Antibody Fv variants against an HTH arsR-type domain-containing protein

Target, an HTH arsR-type domain-containing protein from Bacteria: MNLLKINKVLANQTRLDILKWLKNPEKNFPPHQDIKHFDFGVCVNNIRDKSGLSQSTISLYMSTMENVKLVILTRVGKWSYYKRNEETIANYLAEISKQLI

Starting Fv, numbered sequentially along each chain: VH: QVQLVQSGAEVKKPGASVKVSCKASGYTFEDYIIEWVRQAPRQGLEWMGEIDPLLGITRLNQKFKDRVTMTRDTSTSTVYMELSSLRSEDTAVYYCARLDERGAMDYWGQGTLVTVSS VL: DIVMTQTPLSLSVTPGQPASISCRSSQSLVGRYGHIFLYWYLHKPGQPPQLLIYEASNRASGVPDRFSGSGSGTDFTLKISRVEAEDVGVYYCMQGFDNPTTFGGGTKVEIK

Here is the predicted structure of the unmutated complex.
């Protein structure tokens, strides 16, 4: 786990907010018209809409977060869905606790 | 103060490549996405793509995907845009711009004229 | 690609008079939460473009209050309440709703 790289990715309020929103997707996002569950996560267009940032900016942020494995991408047709990678987040928190507590 | 300083004008022949640099100062380089936009003579603005300097992740306009490469060097706070297989239609002023937290290009470089001629 | 159409192509304005620029998109730029992915830039002669308006109606830092943006859906307007000599240049709208980012064709504003 590259702790410093994850810290750098998390040092952005929008990327932090996205992770918080994805923790409770049913609370923060409308259901997809054809997929009423969040097993794949949230479509990138819904993340764009909630953030107020451009489509290209949000797509790049999600790719950056995926690169450090903070989120998991699932492609369904032409749509990109993202959910939290709970294993990475748990391992990150454990490592932070080990080094700082 | 935020500043983006680009490399100087270039004259190229068709089929060659050009690499334009954009050096950032006055802010934390890795915190802001850099956009690339061009303007051909008597034409409007055309988005080419963007780079997140944090990890070097890019998104490119599909029109240019096979011909454009964007990279960065964090030690010099510099991004690069390389356009290959140049055509006369690629004659343009090429701009880098910083993307702010609201998705707007708030600071722009001075522009780099690339002329492609036989 | 989202097509952005600006009118007029050029505008000649007496100093101190208002100017109005229209931008129309080929599809709605409004997200499900009401954010509007529409931006305005000014390209003055001899300078790089500068940001005027973000999210259709918000002035960027340092932009005079004589500039105002409005609109929703597919129809957007930039207004200059009193045109000054320093406002000369080409105005561009831009959409951030869908990839690729696209710009309007520009509106040239001149002083007569």
């Amino acid at each position: 786990m590259n702790l410093l790289k994850i810290n750098k990715v998390l040092a952005n309020q929008t990327r932090l907010d996205i992770l918080k929103w994805l923790k409770n997707p049913e609370k923060n996002f409308p259901p997809h018209q054809d997929i009423k569950h969040f097993d794949f996560g949230v479509c990138v267009n819904n993340i764009r809409d909630k953030s107020g940032l451009s489509q290209s900016t949000i797509s790049l942020y999600m790719s950056t977060m995926e690169n450090v494995k903070l989120v998991i991408l699932t492609r369904v047709g032409k749509w990109s869905y993202y959910k939290r990678n709970e294993e990475t987040i748990a391992n990150y928190l454990a490592e932070i606790s080990k080094q700082l507590i | 103060q935020v500043q983006l300083v680009q490399s100087g004008a270039e004259v190229k022949k068709p089929g060659a490549s050009v690499k334009v640099s954009c050096k950032a100062s006055g802010y934390t380089f890795e915190d802001y996405i850099i956009e690339w936009v061009r303007q051909a003579p008597r034409q409007g603005l055309e988005w080419m793509g963007e780079i997140d300097p944090l990890l070097g992740i890019t998104r490119l306009n599909q029109k240019f995907k096979d011909r454009v490469t964007m990279t960065r060097d964090t030690s010099t706070s510099t991004v690069y845009m390389e356009l290959s297989s140049l055509r006369s239609e690629d004659t343009a002023v090429y701009y880098c711009a910083r993307l702010d937290e609201r998705g707007a290009m708030d600071y722009w470089g001075q522009g780099t004229l690339v002329t492609v001629s036989s | 690609d989202i097509v952005m159409t600006q009118t007029p192509l050029s505008l000649s304005v007496t100093p101190g008079q208002p100017a109005s620029i229209s931008c129309r998109s080929s599809q709605s730029l409004v997200g499900r939460y009401g954010h509007i992915f529409l931006y305005w830039y000014l390209h003055k002669p001899g300078q790089p473009p500068q940001l005027l308006i973000y999210e259709a109606s918000n002035r960027a830092s340092g932009v005079p209050d004589r500039f105002s943006g409005s609109g929703s859906g597919t129809d957007f307007t930039l207004k200059i309440s009193r045109v000054e000599a320093e406002d000369v240049g080409v105005y561009y709208c831009m959409q951030g709703f869908d990839n690729p980012t696209t710009f309007g064709g520009g509106t040239k504003v001149e002083i007569k």

All structures and binding outcomes here are computed predictions, with no experimental measurements behind them.

(1) The first candidate carries VH L55H + VH R102L. VH Leu55, in CDR-H2, lies against target Lys5, Thr64 and Asn67, while VH Arg102, in CDR-H3, grazes target Gly52 and Leu53. The predicted interaction loses much of its strength against the starting design. No reliable pose emerges. A polar imidazole may be a poor substitute for leucine against the carbon-rich parts of these side chains, but either mutation could be responsible.

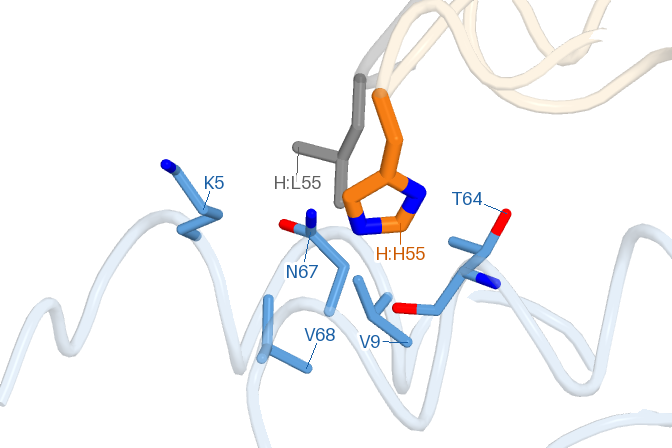
VH L55H is overlaid on the earlier pose, with the old side chain gray, the new one orange and target residues, including Lys5, Thr64 and Asn67, blue. Only one of the repeated predictions is pictured each time, with dashes for its possible hydrogen bonds; the text goes by what most predictions agree on, which may be fewer bonds.

(2) VL Y33S + VL G96Y changes CDR-L1 and CDR-L3. VL Tyr33 hydrogen-bonds to the backbone of target Asn28 and rests on target Asp49 and Lys50; VL Gly96 shares a backbone hydrogen bond with target Gln55. Predicted affinity is severely compromised. The Fv cannot be placed with confidence. Serine may be too short to replace the aromatic packing, and tyrosine may not fit where glycine allows a close backbone approach.

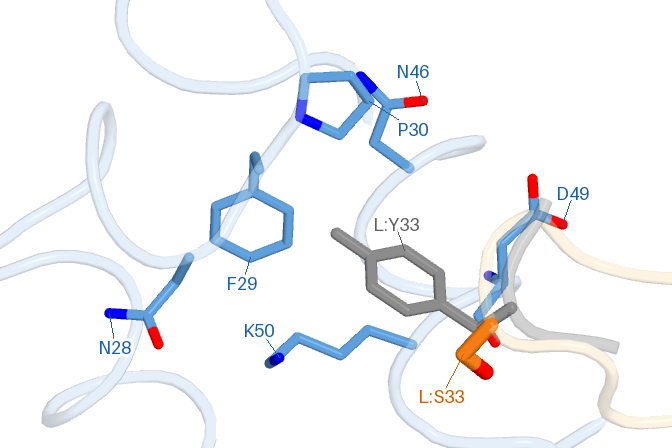
VL Y33S is overlaid on the earlier pose near target Asn28, Asp49 and Lys50.

(3) In VH D52R + VL F97Q, the replaced CDR-H2 aspartate touches target Leu60 and hydrogen-bonds to target Thr64. The replaced CDR-L3 phenylalanine holds target Arg48 through packing and a backbone hydrogen bond. The interface is expected to become far weaker. The binding geometry is uncertain, although a long, positive arginine plausibly crowds the target helix.

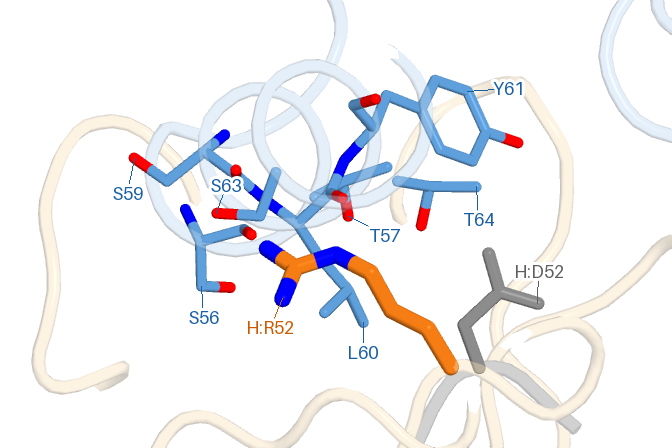
VH D52R is overlaid on the earlier pose beside target Leu60, Tyr61 and Thr64.

(4) VH I33F + VL E55H alters a CDR-H1 isoleucine seated on target Thr57, Leu60 and Tyr61, and a CDR-L2 glutamate that just reaches target Gly52. This candidate falls far short of the starting design in predicted binding. It yields no dependable model of the complex. The larger, rigid ring may overfill the isoleucine's space, though the two mutations are not tested apart.

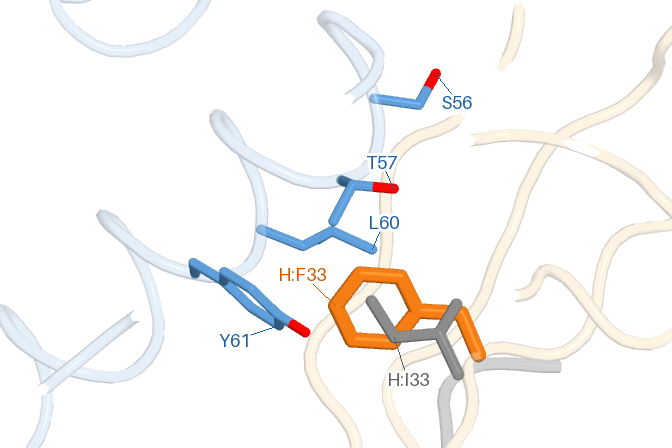
VH I33F is shown with target Ser56, Thr57, Leu60 and Tyr61.

(5) VH L54T + VL T101N replaces a CDR-H2 leucine that contacts target Lys8 and Val9, and a CDR-L3 threonine that brushes target Ser56. The variant is predicted to bind better, and it becomes the best design so far. VH Thr54 keeps the leucine's partners and adds a hydrogen bond to target Arg15, while VL Asn101 stays peripheral. Elsewhere, VH Glu50 bonds to the backbone of target Thr57 and VH Leu55 reaches target Val9. The added polar contacts may help, but neither mutation can be credited alone.

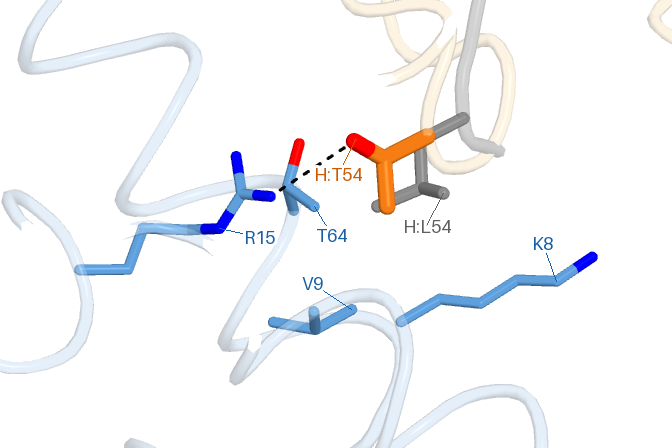
VH L54T is shown with target Lys8, Val9, Arg15 and Thr64.

(6) On this new background, VH I57R + VH R102H replaces a CDR-H2 isoleucine lying across target Leu60, Ser63, Thr64 and Asn67, and the arginine bordering target Gly52 and Leu53. The modelled interaction weakens greatly against the best design so far. No trustworthy pose results. A long, charged side chain at VH 57 may be hard to accommodate beside target Leu60.

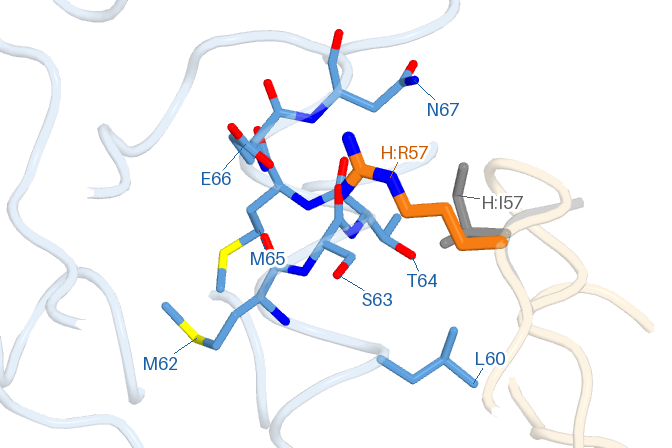
VH I57R is overlaid on the earlier pose near target Leu60, Ser63, Thr64 and Asn67.

(7) VH D52L + VH I57P changes that same isoleucine along with VH Asp52, which now forms a salt bridge with target Arg15 besides contacting target Leu60 and Thr64. Predicted affinity is improved, and both mutations are carried forward. VH Leu52 trades the polar bonds for packing against target Leu60, Tyr61 and Thr64, and VH Pro57 keeps the isoleucine's partners except target Asn67. VH Glu101 gains contact with target Leu53 and a backbone hydrogen bond with target Ser54, while some contacts lapse, including that of VH Ile33 with target Tyr61. Leucine probably suits this hydrophobic patch, and proline may steady the loop.

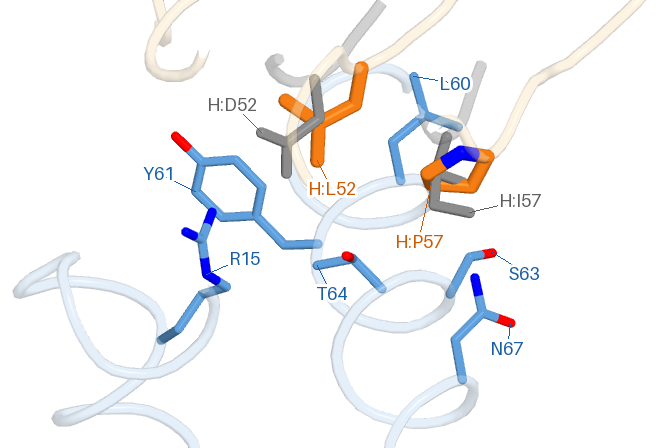
VH D52L + VH I57P is shown with target Arg15, Leu60, Tyr61, Ser63 and Thr64.

(8) VH T54L restores the starting residue at a position where threonine now touches target Val9 and makes a backbone hydrogen bond to target Thr64. The interface is predicted to become stronger, making this the best design so far. VH Leu54 lies against target Lys8 and Thr64, and packing on the latter shifts from VH Leu52 and Pro57 to VH Leu54 and Leu55. With the threonine no longer bonded to target Arg15, a larger nonpolar side chain seems to use the space better.

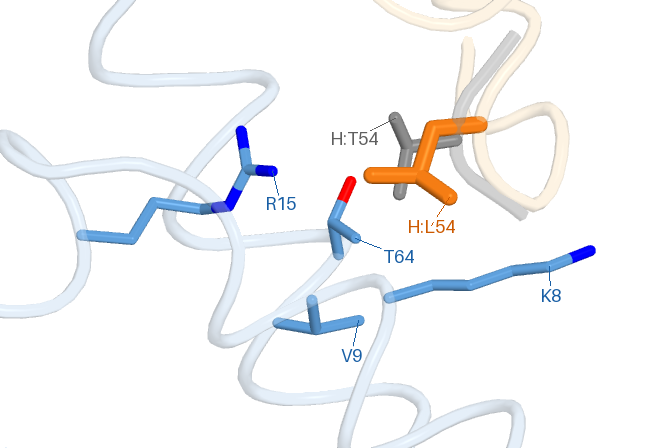
VH T54L is shown among target Lys8, Val9, Arg15 and Thr64.

(9) VL H35Y changes a CDR-L1 histidine that rests on target Gly52. The candidate roughly matches the best design so far in computed binding and is not retained. Tyrosine makes the same contact, which suggests that either ring can cover this loop glycine.

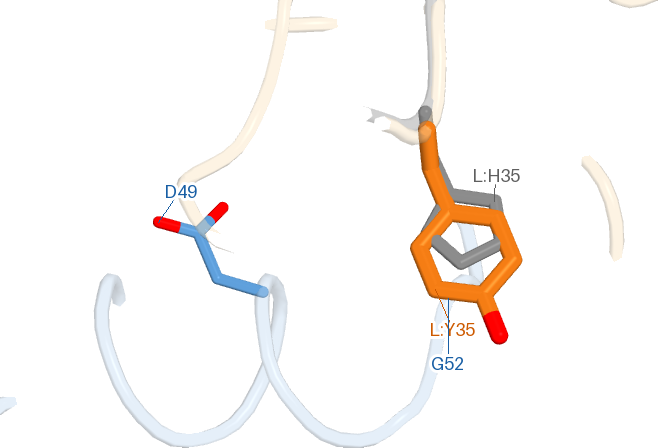
VL H35Y is shown beside target Asp49 and Gly52.

(10) VH L52D + VL F97K replaces the leucine on target Leu60 and Tyr61 and the phenylalanine on target Arg48. The variant is predicted to bind far worse. VH Asp52 regains its salt bridge to target Arg15 and hydrogen bond to target Thr64 but does not reach target Tyr61. VH Leu54 leaves target Thr64, and VH Arg59 loses a hydrogen bond to target Ser56. VL Lys97 keeps the contacts with target Arg48 but brings a like charge close to it. Both the buried carboxylate and this repulsion could contribute.

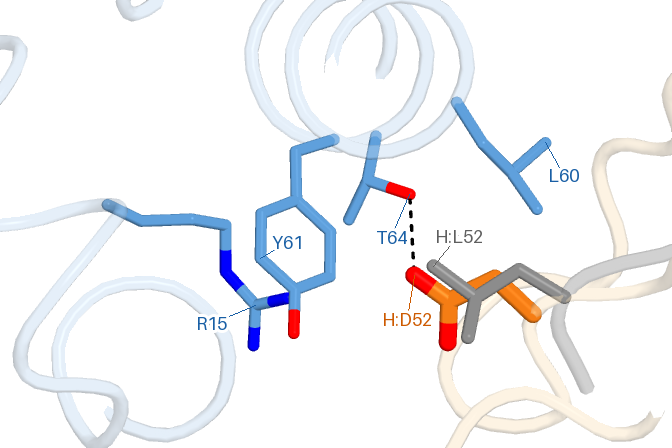
VH L52D is shown with target Arg15, Leu60, Tyr61 and Thr64.

(11) VH L52D + VL H35Y again removes the leucine from target Leu60 and Tyr61, this time also changing the histidine over target Gly52. The predicted interaction loses a great deal of strength. The aspartate bonds as in candidate 10, with the same losses at VH Leu54 and Arg59. Because VL H35Y alone is neutral, VH L52D is the likely cause. Its salt bridge apparently cannot repay the lost packing and the cost of stripping water from a charge.

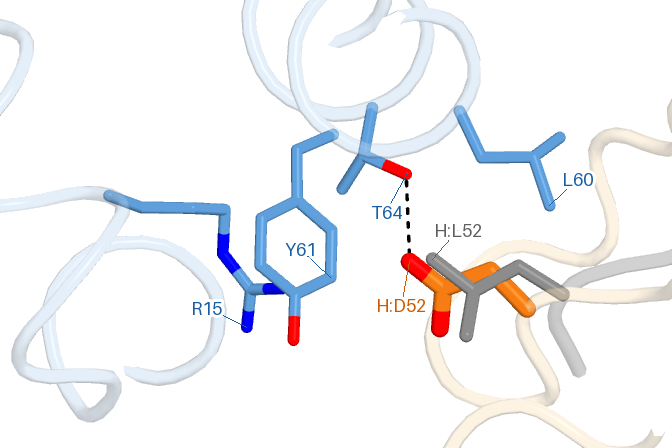
VH L52D is drawn beside target Arg15, Leu60, Tyr61 and Thr64.

(12) VL Y33F removes the hydroxyl from a ring lying on target Asp49 and Lys50. Predicted affinity is essentially unaltered, and tyrosine stays. Phenylalanine keeps those contacts and adds target Pro30, while VL Arg32 gains a hydrogen bond to target Asn46. The tyrosine's earlier bond to target Asn28 is already absent in this background, so the ring appears to be the useful part.

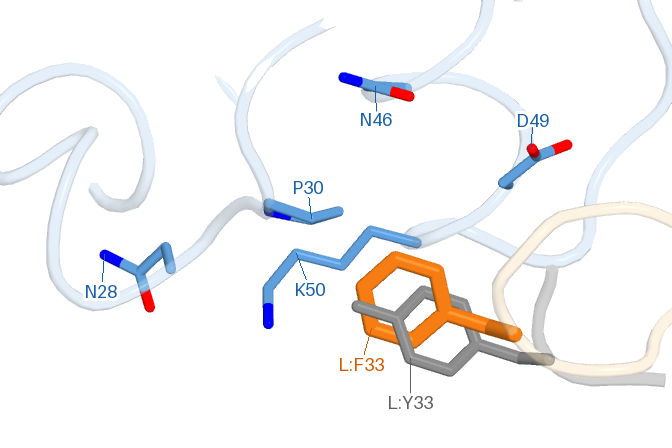
VL Y33F is shown with target Asn28, Pro30, Asn46, Asp49 and Lys50.

(13) VH D100S changes a CDR-H3 aspartate in marginal contact with target Thr57. The interface is expected to become neither stronger nor weaker, and the mutation is not kept. Serine is just as peripheral, so the charge here probably matters little.

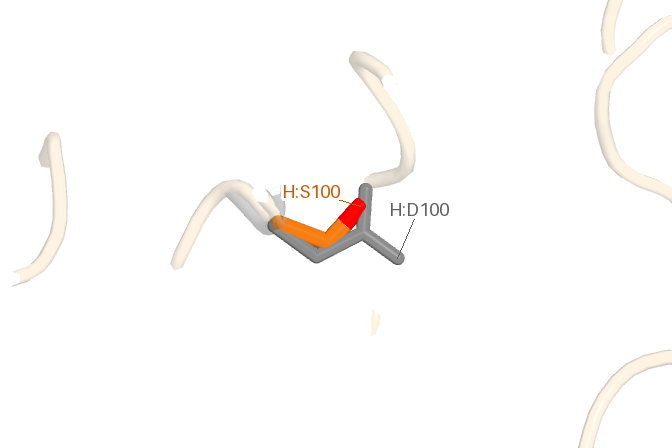
VH D100S is shown with no target residue near enough to draw.

(14) VL H35Y + VL N101T changes the histidine on target Gly52 and reverts the asparagine that skims target Ser56. The variant is predicted to bind about equally well, leaving the best design so far in place. Both contacts persist, and VL Phe37 also reaches target Gly52. VL Asn101 thus seems to add little here, although its role in the different background of candidate 5 remains unresolved.

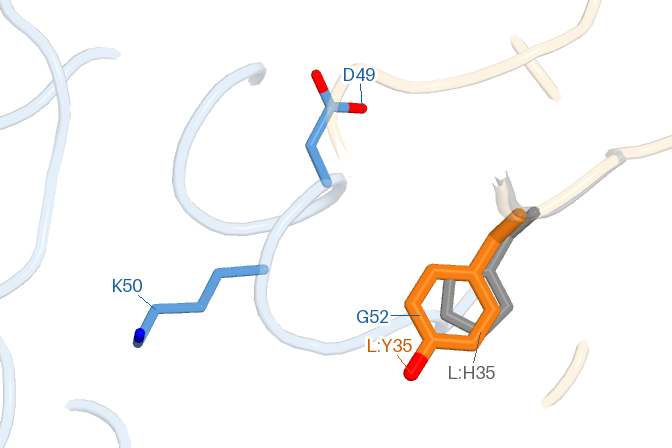
VL H35Y is shown near target Asp49, Lys50 and Gly52.

(15) VH E50N + VL F97D replaces a CDR-H2 glutamate that touches target Ser56 and Leu60 and hydrogen-bonds to the serine, together with the phenylalanine on target Arg48. The candidate underperforms the best design so far in predicted binding. VH Asn50 keeps the hydrogen bond but not the packing. VL Asp97 keeps the backbone bond to target Arg48 and exchanges packing for a salt bridge. Reduced surface contact at either site may outweigh the new charge pair.

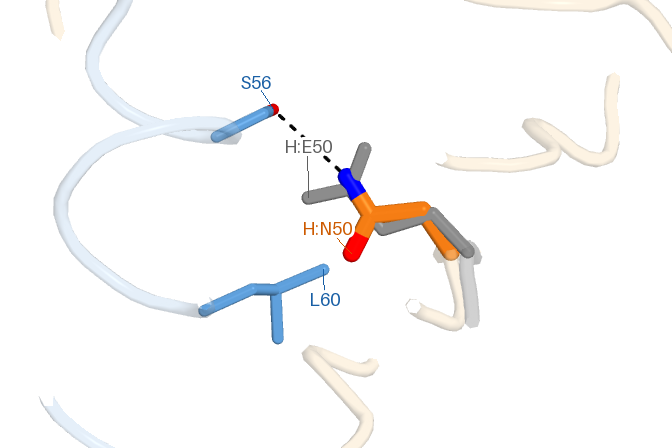
VH E50N is shown with target Ser56 and Leu60.

(16) In VH R59H + VH R102D, the replaced CDR-H2 arginine hydrogen-bonds to target Ser56 and lies along target Ser59 and Leu60, while the CDR-H3 arginine only grazes target Ser54. The variant is predicted to bind worse. VH His59 retains the packing but loses the hydrogen bond, and VH Asp102 remains at the margin. Histidine's shorter reach is a plausible cause, though the charge reversal may also matter.

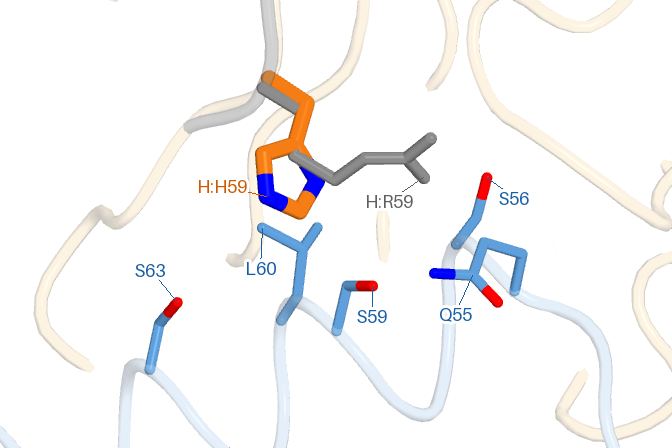
VH R59H is shown with target Ser56, Ser59 and Leu60.

The best design overall is candidate 8, which differs from the start by VH D52L + VH I57P + VL T101N and is predicted to bind far better. Its sequence is: VH: QVQLVQSGAEVKKPGASVKVSCKASGYTFEDYIIEWVRQAPRQGLEWMGEILPLLGPTRLNQKFKDRVTMTRDTSTSTVYMELSSLRSEDTAVYYCARLDERGAMDYWGQGTLVTVSS VL: DIVMTQTPLSLSVTPGQPASISCRSSQSLVGRYGHIFLYWYLHKPGQPPQLLIYEASNRASGVPDRFSGSGSGTDFTLKISRVEAEDVGVYYCMQGFDNPNTFGGGTKVEIK

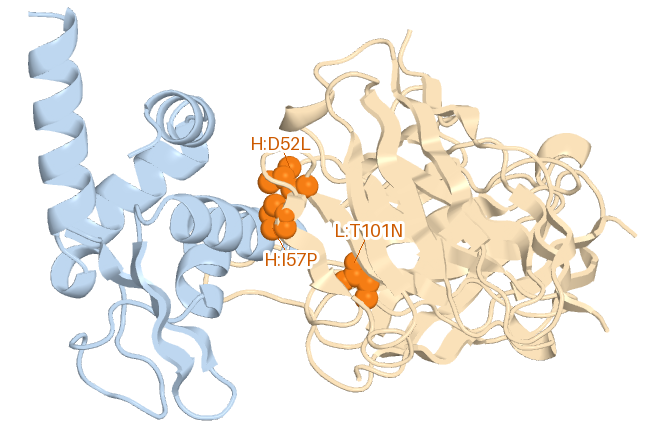
The final complex shows the target in pale blue and the Fv in pale orange, with side chains that differ from the start as orange spheres.

The predictions favor a largely nonpolar VH surface against the target helix bearing Leu60, Tyr61 and Thr64. The clearest preferences are leucine over aspartate at VH 52 and, alongside VH Leu52 and Pro57, leucine over threonine at VH 54, near target Lys8. Paired mutations suggest, less directly, aliphatic side chains at VH 33 and 55, a compact residue such as proline at VH 57, and the long polar side chains of VH Glu50 and Arg59 to reach target Ser56. In the final model, VH Glu30 also pairs with target Lys8, and VH Glu101 hydrogen-bonds to target Ser54, Thr57 and Tyr61, though neither position is varied.

In VL, the predictions favor aromatic rings over the target segment from Arg48 to Ser54: tyrosine or phenylalanine at VL 33, histidine or tyrosine at VL 35, and probably phenylalanine at VL 97, with the unvaried VL Phe37 adding further packing. VH 100 and VL 101 tolerate the small polar substitutions tried. Designs are predicted to fare worse when they put charge at VH 52, VH 57 or VL 97, add bulk at VH 33 or VL 96, or shorten the side chains that reach target Ser56, although most of this evidence comes from double mutants. A salt bridge bought at the expense of hydrophobic packing appears to be a poor trade on this target.